# Tuning a minibinder against RNA 2',3'-cyclic phosphodiesterase

The starting design was a helical minibinder of 75 residues, lying with its first helix against the target, RNA 2',3'-cyclic phosphodiesterase. All structures and binding outcomes here were predicted by computer, and none was measured.

Target sequence: MRLFLALTPPLAFRQRLGALADRLQAELGGRRIPDTNLHLTLAFLGEQDSETSERLTAWLHNLEVFPSSLELDHLGQFTRPGIVWIGPQHPPDTLLELRAGLSRTLSSMGIAHQPHRHFMPHISLLRKVHSPVLQATHLPEGGLRWHYDQVHLVQSTLTSTGSHYLCLASSTLSRR

Starting binder sequence: MSKELEEALDNVYEDFVDLGWVNKNEFFSLLLKLAPDYKEEIEELREYFEGYNDEQFKIKIFELLDEKEAEFERQ

This is the structural model for those sequences.
Amino acid sequence: MRLFLALTPPLAFRQRLGALADRLQAELGGRRIPDTNLHLTLAFLGEQDSETSERLTAWLHNLEVFPSSLELDHLGQFTRPGIVWIGPQHPPDTLLELRAGLSRTLSSMGIAHQPHRHFMPHISLLRKVHSPVLQATHLPEGGLRWHYDQVHLVQSTLTSTGSHYLCLASSTLSRR
Amino acid sequence: MSKELEEALDNVYEDFVDLGWVNKNEFFSLLLKLAPDYKEEIEELREYFEGYNDEQFKIKIFELLDEKEAEFERQ
């Protein structure tokens, strides 16, 4: 199973991201990332067996993620694949600490993952945008504020029609 | 290269870039899954990259995709 750890937007915030993606697509072209695929990857784990998936699930069920916020105030692009994305201009310490904590746990489990120095938080909105001129006016002033309180274990399946994501497990919701 | 194989290559590469890390062997395994009718062409491409580590592969495959995209746009 191809697995990753992610933040996923709740329905209301997902609709705001989708509206932004629709507006950008109308101006820039490209292909729309489906609303159900909108996510922020925390760590890609690659191919893992069922035993490792079960260990991650059990660990994640006992993980408590404190409610935090993330300001999405920067539009960027991966030029070659033509991916247009939104992310924080300056990732907040709470997000970086979350990622570092996940990295330590993954290392203790012997699970290879990308080094923390390569972590660049983003949510892909469009793909195959080959001649974009991103302008500051494409993003509303102040950006979008995302409130998150769970980490998810997600299975990725790539087919000829694109990526399909299945949430296998979620961290425990904070009561307080 | 056939259009079907090029689309499969693009889809694997986009997944690779978006998720932030994939190894060369996983790349070719996904490509075979998406375009099984092109097994011989995919194995020739895998052999071309046999001596590349994952970082060298990432750089070179990105250059190859850029060159093909430029050729398509000129037509």
């Amino acid at each position: 199973m191809r697995l990753f750890l992610a933040l996923t937007p709740p329905l209301a915030f997902r609709q705001r991201l989708g509206a932004l993606a629709d507006r950008l697509q109308a101006e820039l072209g490209g292909r729309r990332i489906p609303d159900t695929n909108l996510h922020l990857t925390l760590a890609f784990l690659g191919e893992q067996d069922s035993e490792t998936s079960e260990r991650l699930t059990a660990w994640l069920h006992n993980l408590e993620v404190f409610p935090s916020s993330l300001e999405l105030d920067h539009l960027g692009q991966f030029t070659r694949p033509g991916i247009v994305w939104i992310g924080p201009q300056h990732p907040p310490d709470t997000l970086l600490e979350l990622r570092a904590g996940l990295s330590r746990t993954l290392s203790s489990m012997g699970i290879a993952h990308q080094p923390h120095r390569h972590f660049m938080p983003h949510i892909s909105l469009l793909r195959k945008v080959h001649s974009p001129v991103l302008q500051a006016t494409h993003l509303p002033e102040g950006g979008l504020r995302w409130h998150y309180d769970q980490v998810h274990l997600v299975q990725s399946t790539l087919t000829s029609t694109g990526s399909h994501y299945l949430c296998l497990a979620s961290s425990t919701l904070s009561r307080r | 290269m056939s259009k079907e194989l090029e689309e499969a290559l693009d889809n694997v590469y986009e997944d690779f870039v978006d998720l932030g890390w994939v190894n060369k062997n996983e790349f070719f395994s996904l490509l075979l899954k998406l375009a099984p009718d092109y097994k011989e062409e995919i194995e020739e491409l895998r052999e071309y990259f046999e001596g590349y580590n994952d970082e060298q592969f990432k750089i070179k495959i990105f250059e190859l995709l850029d060159e093909k995209e430029a050729e398509f746009e000129r037509q």

Along binder helix 1, Glu14 formed salt bridges with target Arg127 and Lys128, Asp15 paired with target Arg2, and Asp18 hydrogen-bonded to target His122 and Ser124. Binder Val17, Leu19 and the loop residue Trp21 rested against target phenylalanines. Helix 2 lay over target Arg2, Leu158 and Thr159, while helix 4 reached target Arg80.

Each candidate added binder mutations to the best design so far, and these were carried forward only if the prediction improved.

## p.Tyr13Met/p.Lys33Trp/p.Glu69Asp

Binder Tyr13 had rested on target Pro81, while Lys33 grazed target Thr157 and Glu69 grazed target Arg80 and His130. The triple mutation led to a loss of predicted affinity. The candidate could not be placed reliably on the target, so its contacts offered no explanation.

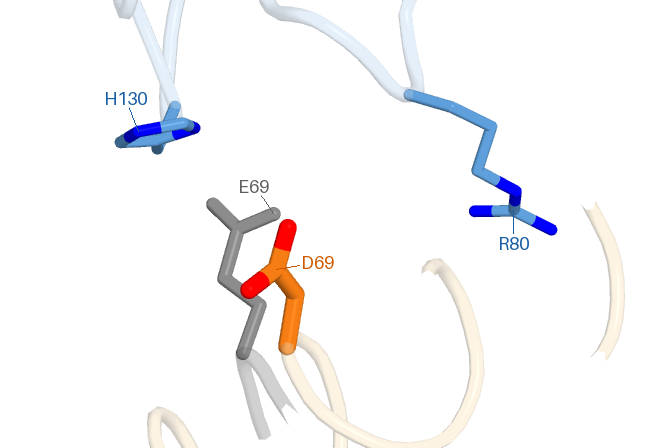
Mutation p.Glu69Asp, overlaid on the earlier design's pose near target Arg80 and His130, with the old side chain gray, the new one orange and target residues blue. The close-ups each come from a single predicted structure, whose polar contacts are dashed; the description keeps to bonds found in a majority of the models.

## p.Leu19Trp

Binder Leu19 had nestled against target Phe4 and Phe44. Compared with the best design so far, the tryptophan candidate was predicted to bind more weakly. Its bound position was uncertain, but the bulky indole ring may have been too large for a site that accommodated leucine.

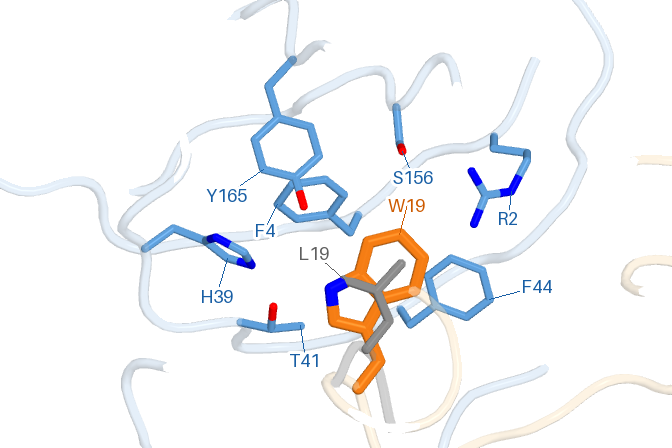
Mutation p.Leu19Trp among target residues including Phe4, His39, Thr41 and Phe44.

## p.Glu26Asp/p.Phe62Glu

Binder Glu26 had formed a salt bridge with target Arg2, and Phe62 had leaned on target Arg80. Against the target, this candidate performed better in the model than the starting design, and both mutations were kept.

Asp26 only brushed target Phe44, Gly46 and Glu47, as Glu62 did target Arg80. Elsewhere, binder Phe16 gained packing against target Phe44, and binder Asp18 against target Ile83. Helix 1 may have settled more snugly, though neither mutation could be credited alone.

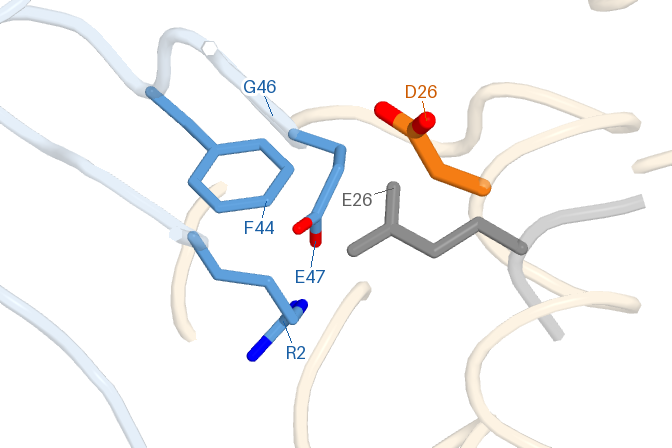
Mutation p.Glu26Asp beside target Arg2, Phe44, Gly46 and Glu47.

## p.Glu14Leu

Binder Glu14 had paired with target Arg127 and Lys128 while also lying against target Pro81 and Ile83. According to the model, leucine here likely diminished binding.

Leu14 retained only packing against target Arg127, and binder Tyr13, Phe16 and Asp18 each lost packing too. A new salt bridge from binder Glu62 to target Arg80 did not compensate. The basic patch facing position 14 probably needed a negative charge.

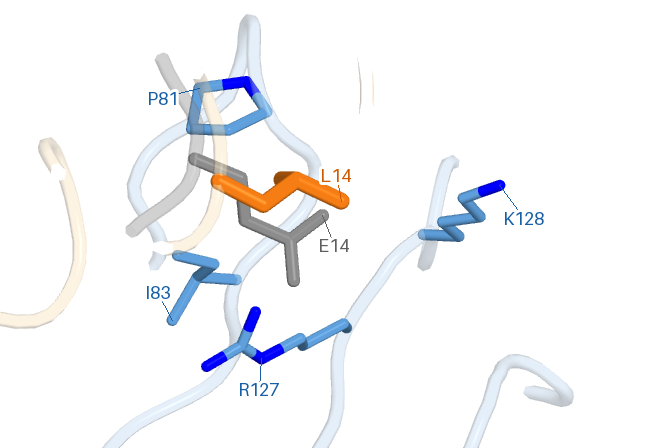
Mutation p.Glu14Leu facing target Pro81, Ile83, Arg127 and Lys128.

## p.Leu30Met/p.Asp66Leu

Binder Leu30 had covered target Arg2 and Leu158, and Asp66 had formed a salt bridge with target Arg80. With both mutated, predicted binding came out weaker than for the best design so far.

Met30 kept the same partners, Leu66 merely skimmed target Arg80, and binder Lys33 gained a salt bridge to target Glu47. Removing an acid near an arginine or adding a flexible methionine could have been costly, but the contacts did not settle the cause.

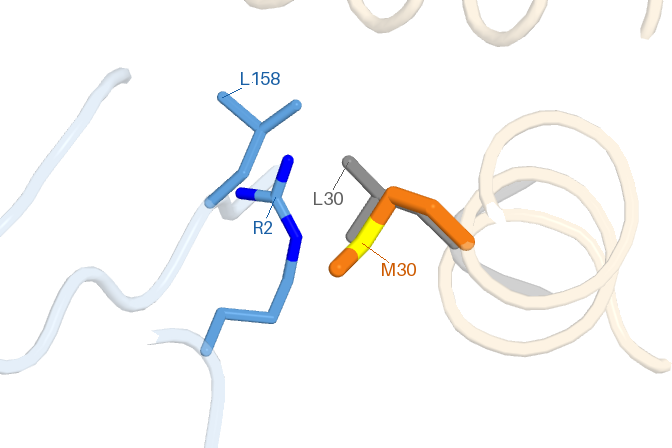
Mutation p.Leu30Met next to target Arg2 and Leu158.

## p.Asp15Gln/p.Val17Leu/p.Trp21Val

Binder Asp15 had engaged target Arg2, Leu158 and Ser163. Val17 had sat on target Phe78 and Pro81, and Trp21 had spanned target Phe44, Ala112, His113 and Gln114. What these mutations did was sharply reduce predicted binding.

No dependable pose emerged. Lost charge at position 15, added bulk at 17 and a missing aromatic ring at 21 were all plausible causes.

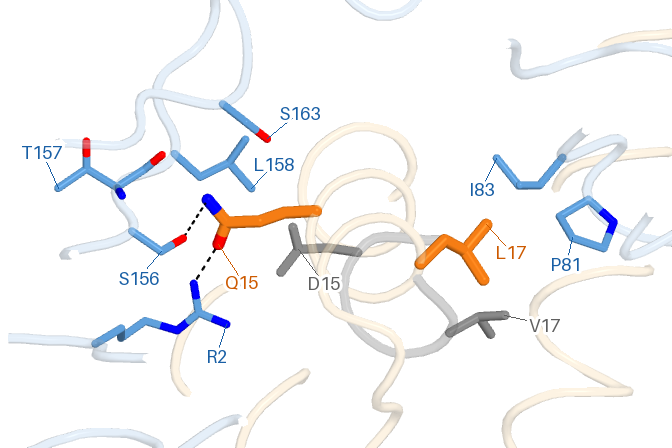
Mutations p.Asp15Gln/p.Val17Leu near target residues including Arg2, Pro81, Leu158 and Ser163.

## p.Asp10Asn/p.Trp21Ile/p.Leu34Ile

Binder Asp10 had paired with target Lys128, Trp21 had covered target Phe44 and the loop from Ala112 to Gln114, and Leu34 had met target Leu158 and Thr159. The mutations brought a large loss of predicted affinity.

Asn10 traded the salt bridge for a hydrogen bond to target Arg80. Ile21 retained only target Phe44, and Ile34 only target Leu158. Isoleucine seemed too small to match tryptophan's reach, although the other mutations may have contributed.

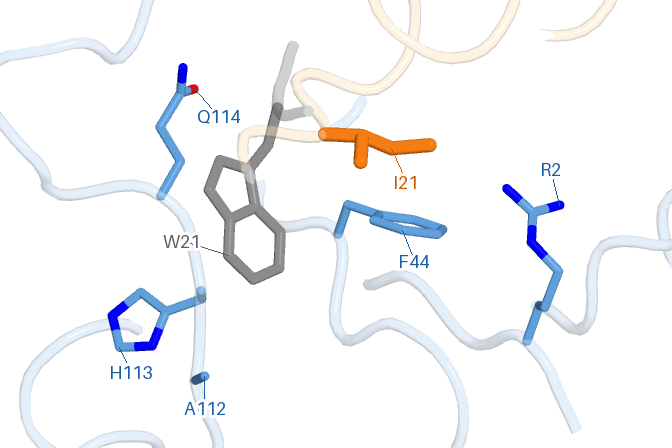
Mutation p.Trp21Ile with target Arg2, Phe44, Ala112, His113 and Gln114.

## p.Phe16Leu

Binder Phe16 had pressed against target Phe44. Set beside the best design so far, the leucine candidate was predicted to bind more tightly, and it was carried forward.

Leu16 preserved that contact, binder Asp26 now also packed against target Phe44, and binder Lys33 formed a salt bridge with target Glu47. The smaller hydrophobic side chain perhaps gave helix 2 room to approach.

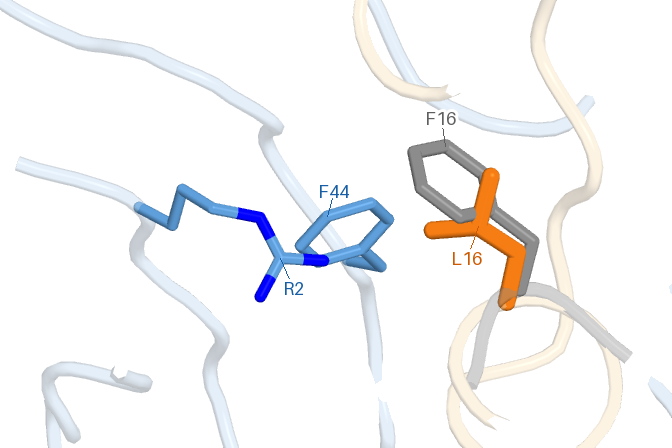
Mutation p.Phe16Leu beside target Arg2 and Phe44.

## p.Asp10Ala/p.Glu69His

In the updated design, binder Asp10 had salt bridges to target Arg80 and Lys128, and Glu69 also paired with that arginine. Against the target, the double mutant performed worse in the model than the best design so far.

Ala10 made no lasting contact, and His69 only grazed target His130. Although salt bridges appeared elsewhere, stripping acids from this basic surface probably outweighed them.

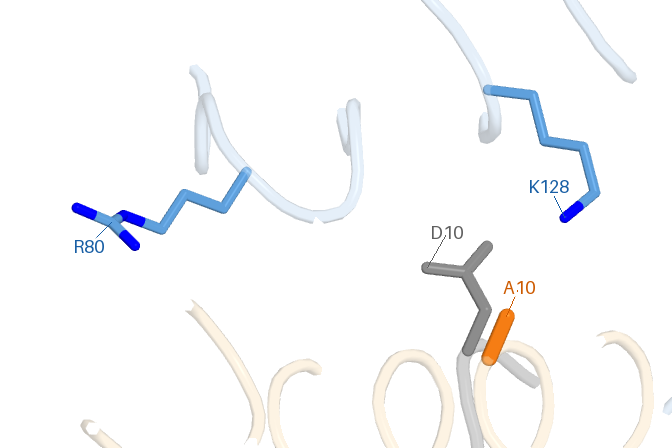
Mutation p.Asp10Ala near target Arg80 and Lys128.

## p.Glu14Gly/p.Val17His/p.Glu69Gln

Binder Glu14 had bridged target Arg127 and Lys128, Val17 had touched target Phe78 and Pro81, and Glu69 had paired with target Arg80. By the model's account, these mutations likely diminished binding severely.

Gly14 and Gln69 lost the salt bridges, whereas His17 kept valine's partners and added target Ile83. Binder Asp18 also lost a backbone hydrogen bond to target His122. Missing charges were again a plausible cause, and glycine may have loosened the helix.

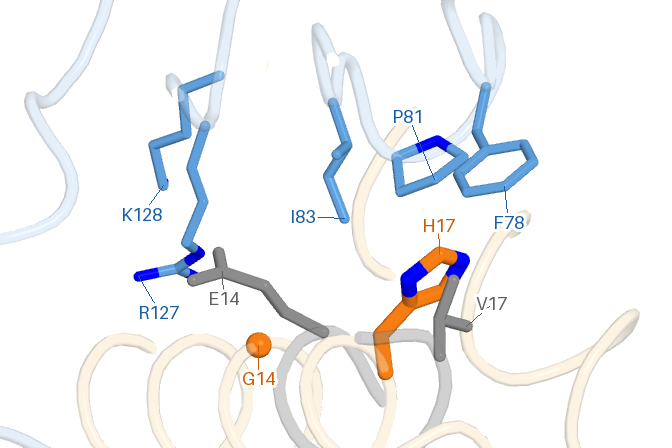
Mutations p.Glu14Gly/p.Val17His with target Phe78, Pro81, Ile83, Arg127 and Lys128.

## p.Glu55Gln/p.Glu62Ala/p.Asp66Glu

On binder helix 4, Glu55 had hydrogen-bonded to target His118, Glu62 had lain against target Arg80, and Asp66 had formed a salt bridge with it. With these mutations, predicted binding came out about equal to the best design so far, which was retained.

Gln55 had no persistent partner, and Ala62 and Glu66 scarcely reached target Arg80. These contacts appeared dispensable, suggesting that the broken salt bridge alone did not explain the earlier result involving p.Asp66Leu.

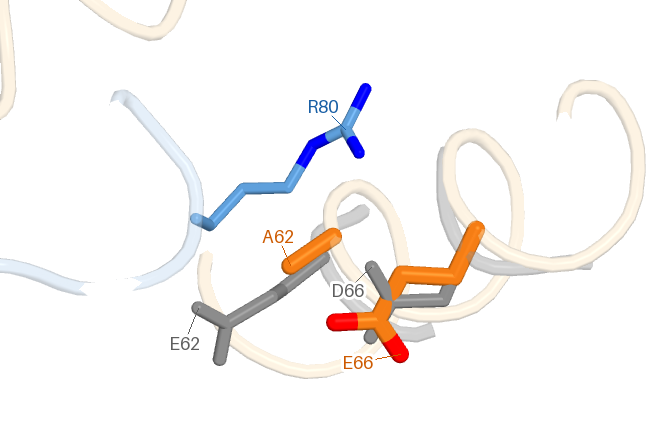
Mutations p.Glu62Ala/p.Asp66Glu around target Arg80.

## p.Glu6Phe

Binder Glu6, early in helix 1, had made no consistent contact with the target. What phenylalanine did here was boost predicted binding, so it was kept. Phe6 touched target Arg80 only lightly, too little to explain the gain.

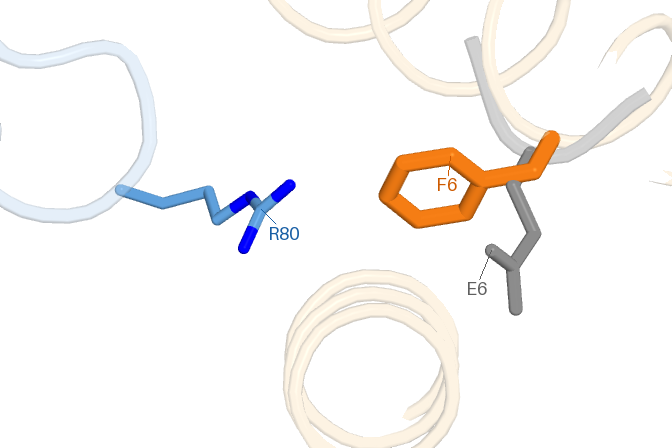
Mutation p.Glu6Phe near target Arg80.

## p.Asp26Val/p.Leu30Val/p.Glu55Asp

Binder Asp26 had touched target Phe44 and paired with target Arg2, but also lay near the target's negatively charged Glu47. Leu30 had covered target Arg2 and Leu158, and Glu55 had hydrogen-bonded to target His118. The mutations yielded a gain in predicted affinity, and all were carried forward.

Val26 settled on target Gly46, Val30 kept leucine's partners, and Asp55 added a salt bridge to target Arg117. Binder Val12, Trp21 and Ser29 gained contacts with target Leu158, Pro115 and Glu47, respectively. Relief of charge repulsion may have helped, but no mutation was tested alone.

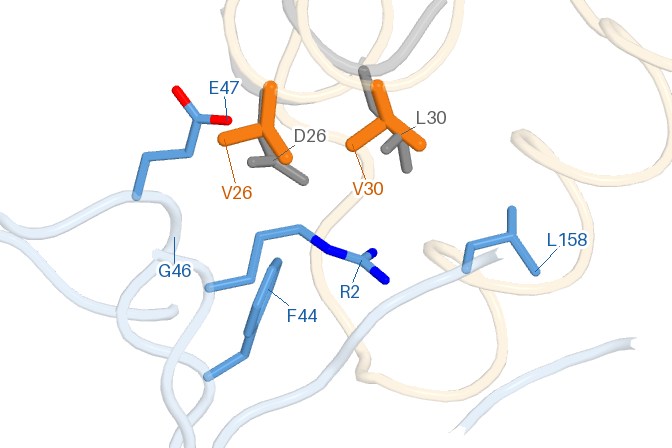
Mutations p.Asp26Val/p.Leu30Val with target Arg2, Phe44, Gly46, Glu47 and Leu158.

## p.Phe6Val/p.Asp10Thr/p.Leu34Phe

Binder Phe6 had skimmed target Arg80, Asp10 had bridged target Arg80 and Lys128, and Leu34 had rested on target Thr159. Versus the best design so far, this candidate was predicted to bind far more weakly.

Val6 had no stable contact, and Thr10 lost the salt bridges. Phe34 added target Leu158, but binder Val12 lost its hold on that residue. Lost charge and crowding by the new ring were both possible causes.

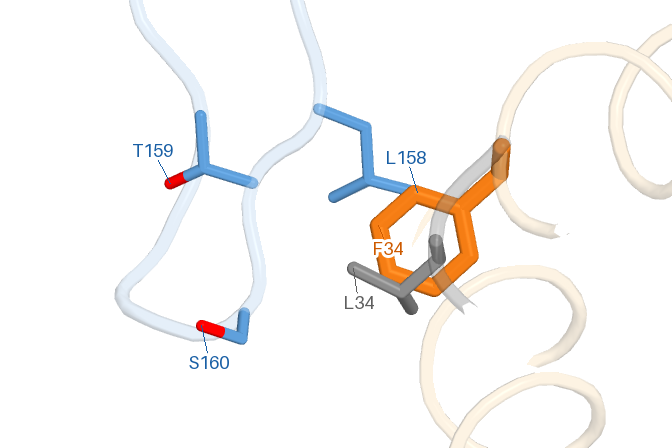
Mutation p.Leu34Phe beside target Leu158, Thr159 and Ser160.

## p.Leu16Val/p.Lys33Leu/p.Leu34Arg

Binder Leu16 had contacted target Phe44, Lys33 had paired with target Glu47, and Leu34 had touched target Thr159. Against the target, this candidate performed far worse in the model than the best design so far.

Val16 lost steady contact, and Leu33 met target Glu47 without a salt bridge. Arg34 lay on target Leu158, bringing positive charge close to target Arg2. That repulsion may have disturbed binder Asp15, which lost its hydrogen bond to target Ser163.

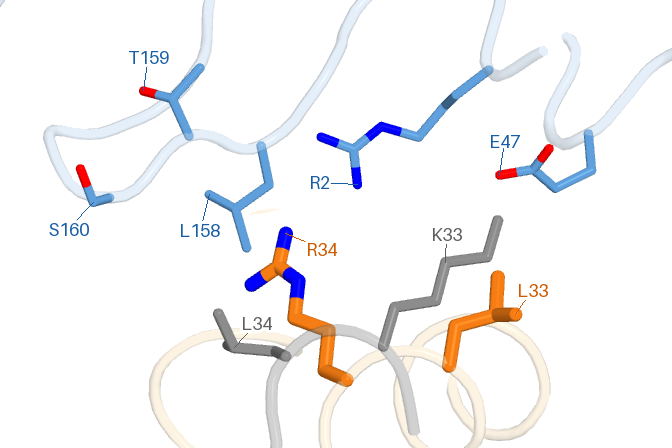
Mutations p.Lys33Leu/p.Leu34Arg near target Arg2, Glu47, Leu158, Thr159 and Ser160.

## p.Asp15His/p.Leu19Arg

Binder Asp15 had engaged target Arg2, Leu158 and Ser163, while Leu19 had sat against target Phe4 and Phe44. The model indicated that this pair of mutations likely diminished binding greatly.

His15 kept only the hydrogen bond to target Ser163. Arg19 still met the phenylalanines and added hydrogen bonds to target His39, Thr41 and Tyr165. These probably could not repay the lost salt bridge and the cost of partly burying a charge.

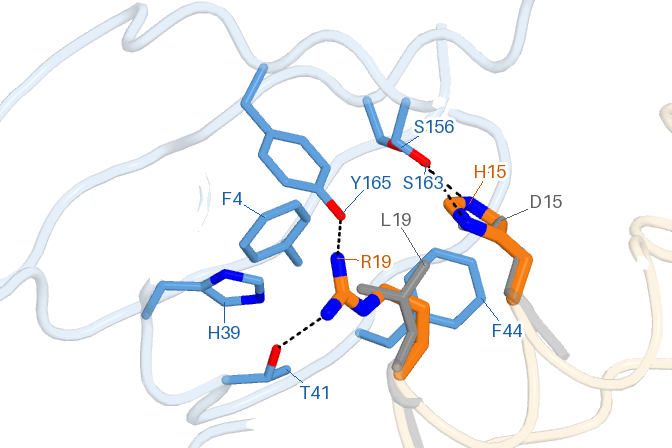
Mutations p.Asp15His/p.Leu19Arg among target residues including Phe4, His39, Thr41, Phe44, Ser163 and Tyr165.

## The resulting design

The best design overall carried p.Glu6Phe/p.Phe16Leu/p.Glu26Val/p.Leu30Val/p.Glu55Asp/p.Phe62Glu. It was predicted to bind far better than the start, with a confidently modelled interface.

Final binder sequence: MSKELFEALDNVYEDLVDLGWVNKNVFFSVLLKLAPDYKEEIEELREYFEGYNDDQFKIKIEELLDEKEAEFERQ

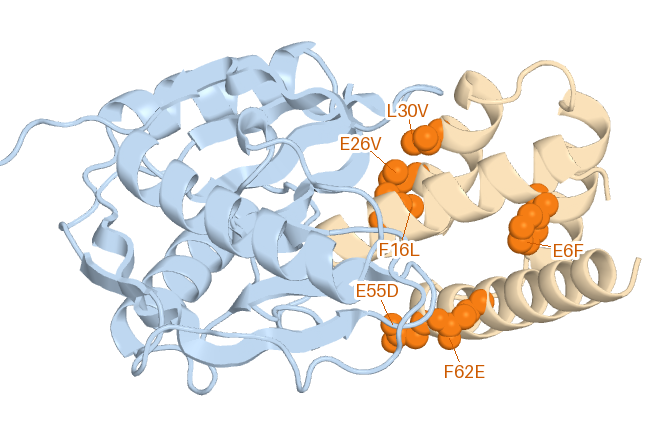
The final complex, with the target pale blue, the binder pale orange and side chains that differ from the start as orange spheres.

## What this target wants from a binder

The predictions favored an acidic helix 1 facing the target's basic residues: Asp10 toward target Arg80 and Lys128, Glu14 toward target Arg127 and Lys128, and Asp15 toward target Arg2. Of these, only Glu14 was tested alone. Binder Asp18 hydrogen-bonded to target His122 and Ser124 but was never varied.

Around target Phe44, they favored hydrophobic side chains of the right size, with leucine at binder positions 16 and 19 and probably tryptophan at 21. Binder Val17 covered target Phe78 and Pro81. On helix 2, the preferred combination was Val26, Val30, Lys33 and Leu34. Phenylalanine at binder position 6 helped for unclear reasons, and helix 4 tolerated some lost contacts.

The predictions argued against neutralizing the interface acids of helix 1, enlarging binder Leu19, shrinking binder Trp21, or placing arginine against the target's aromatic patch or beside its Arg2.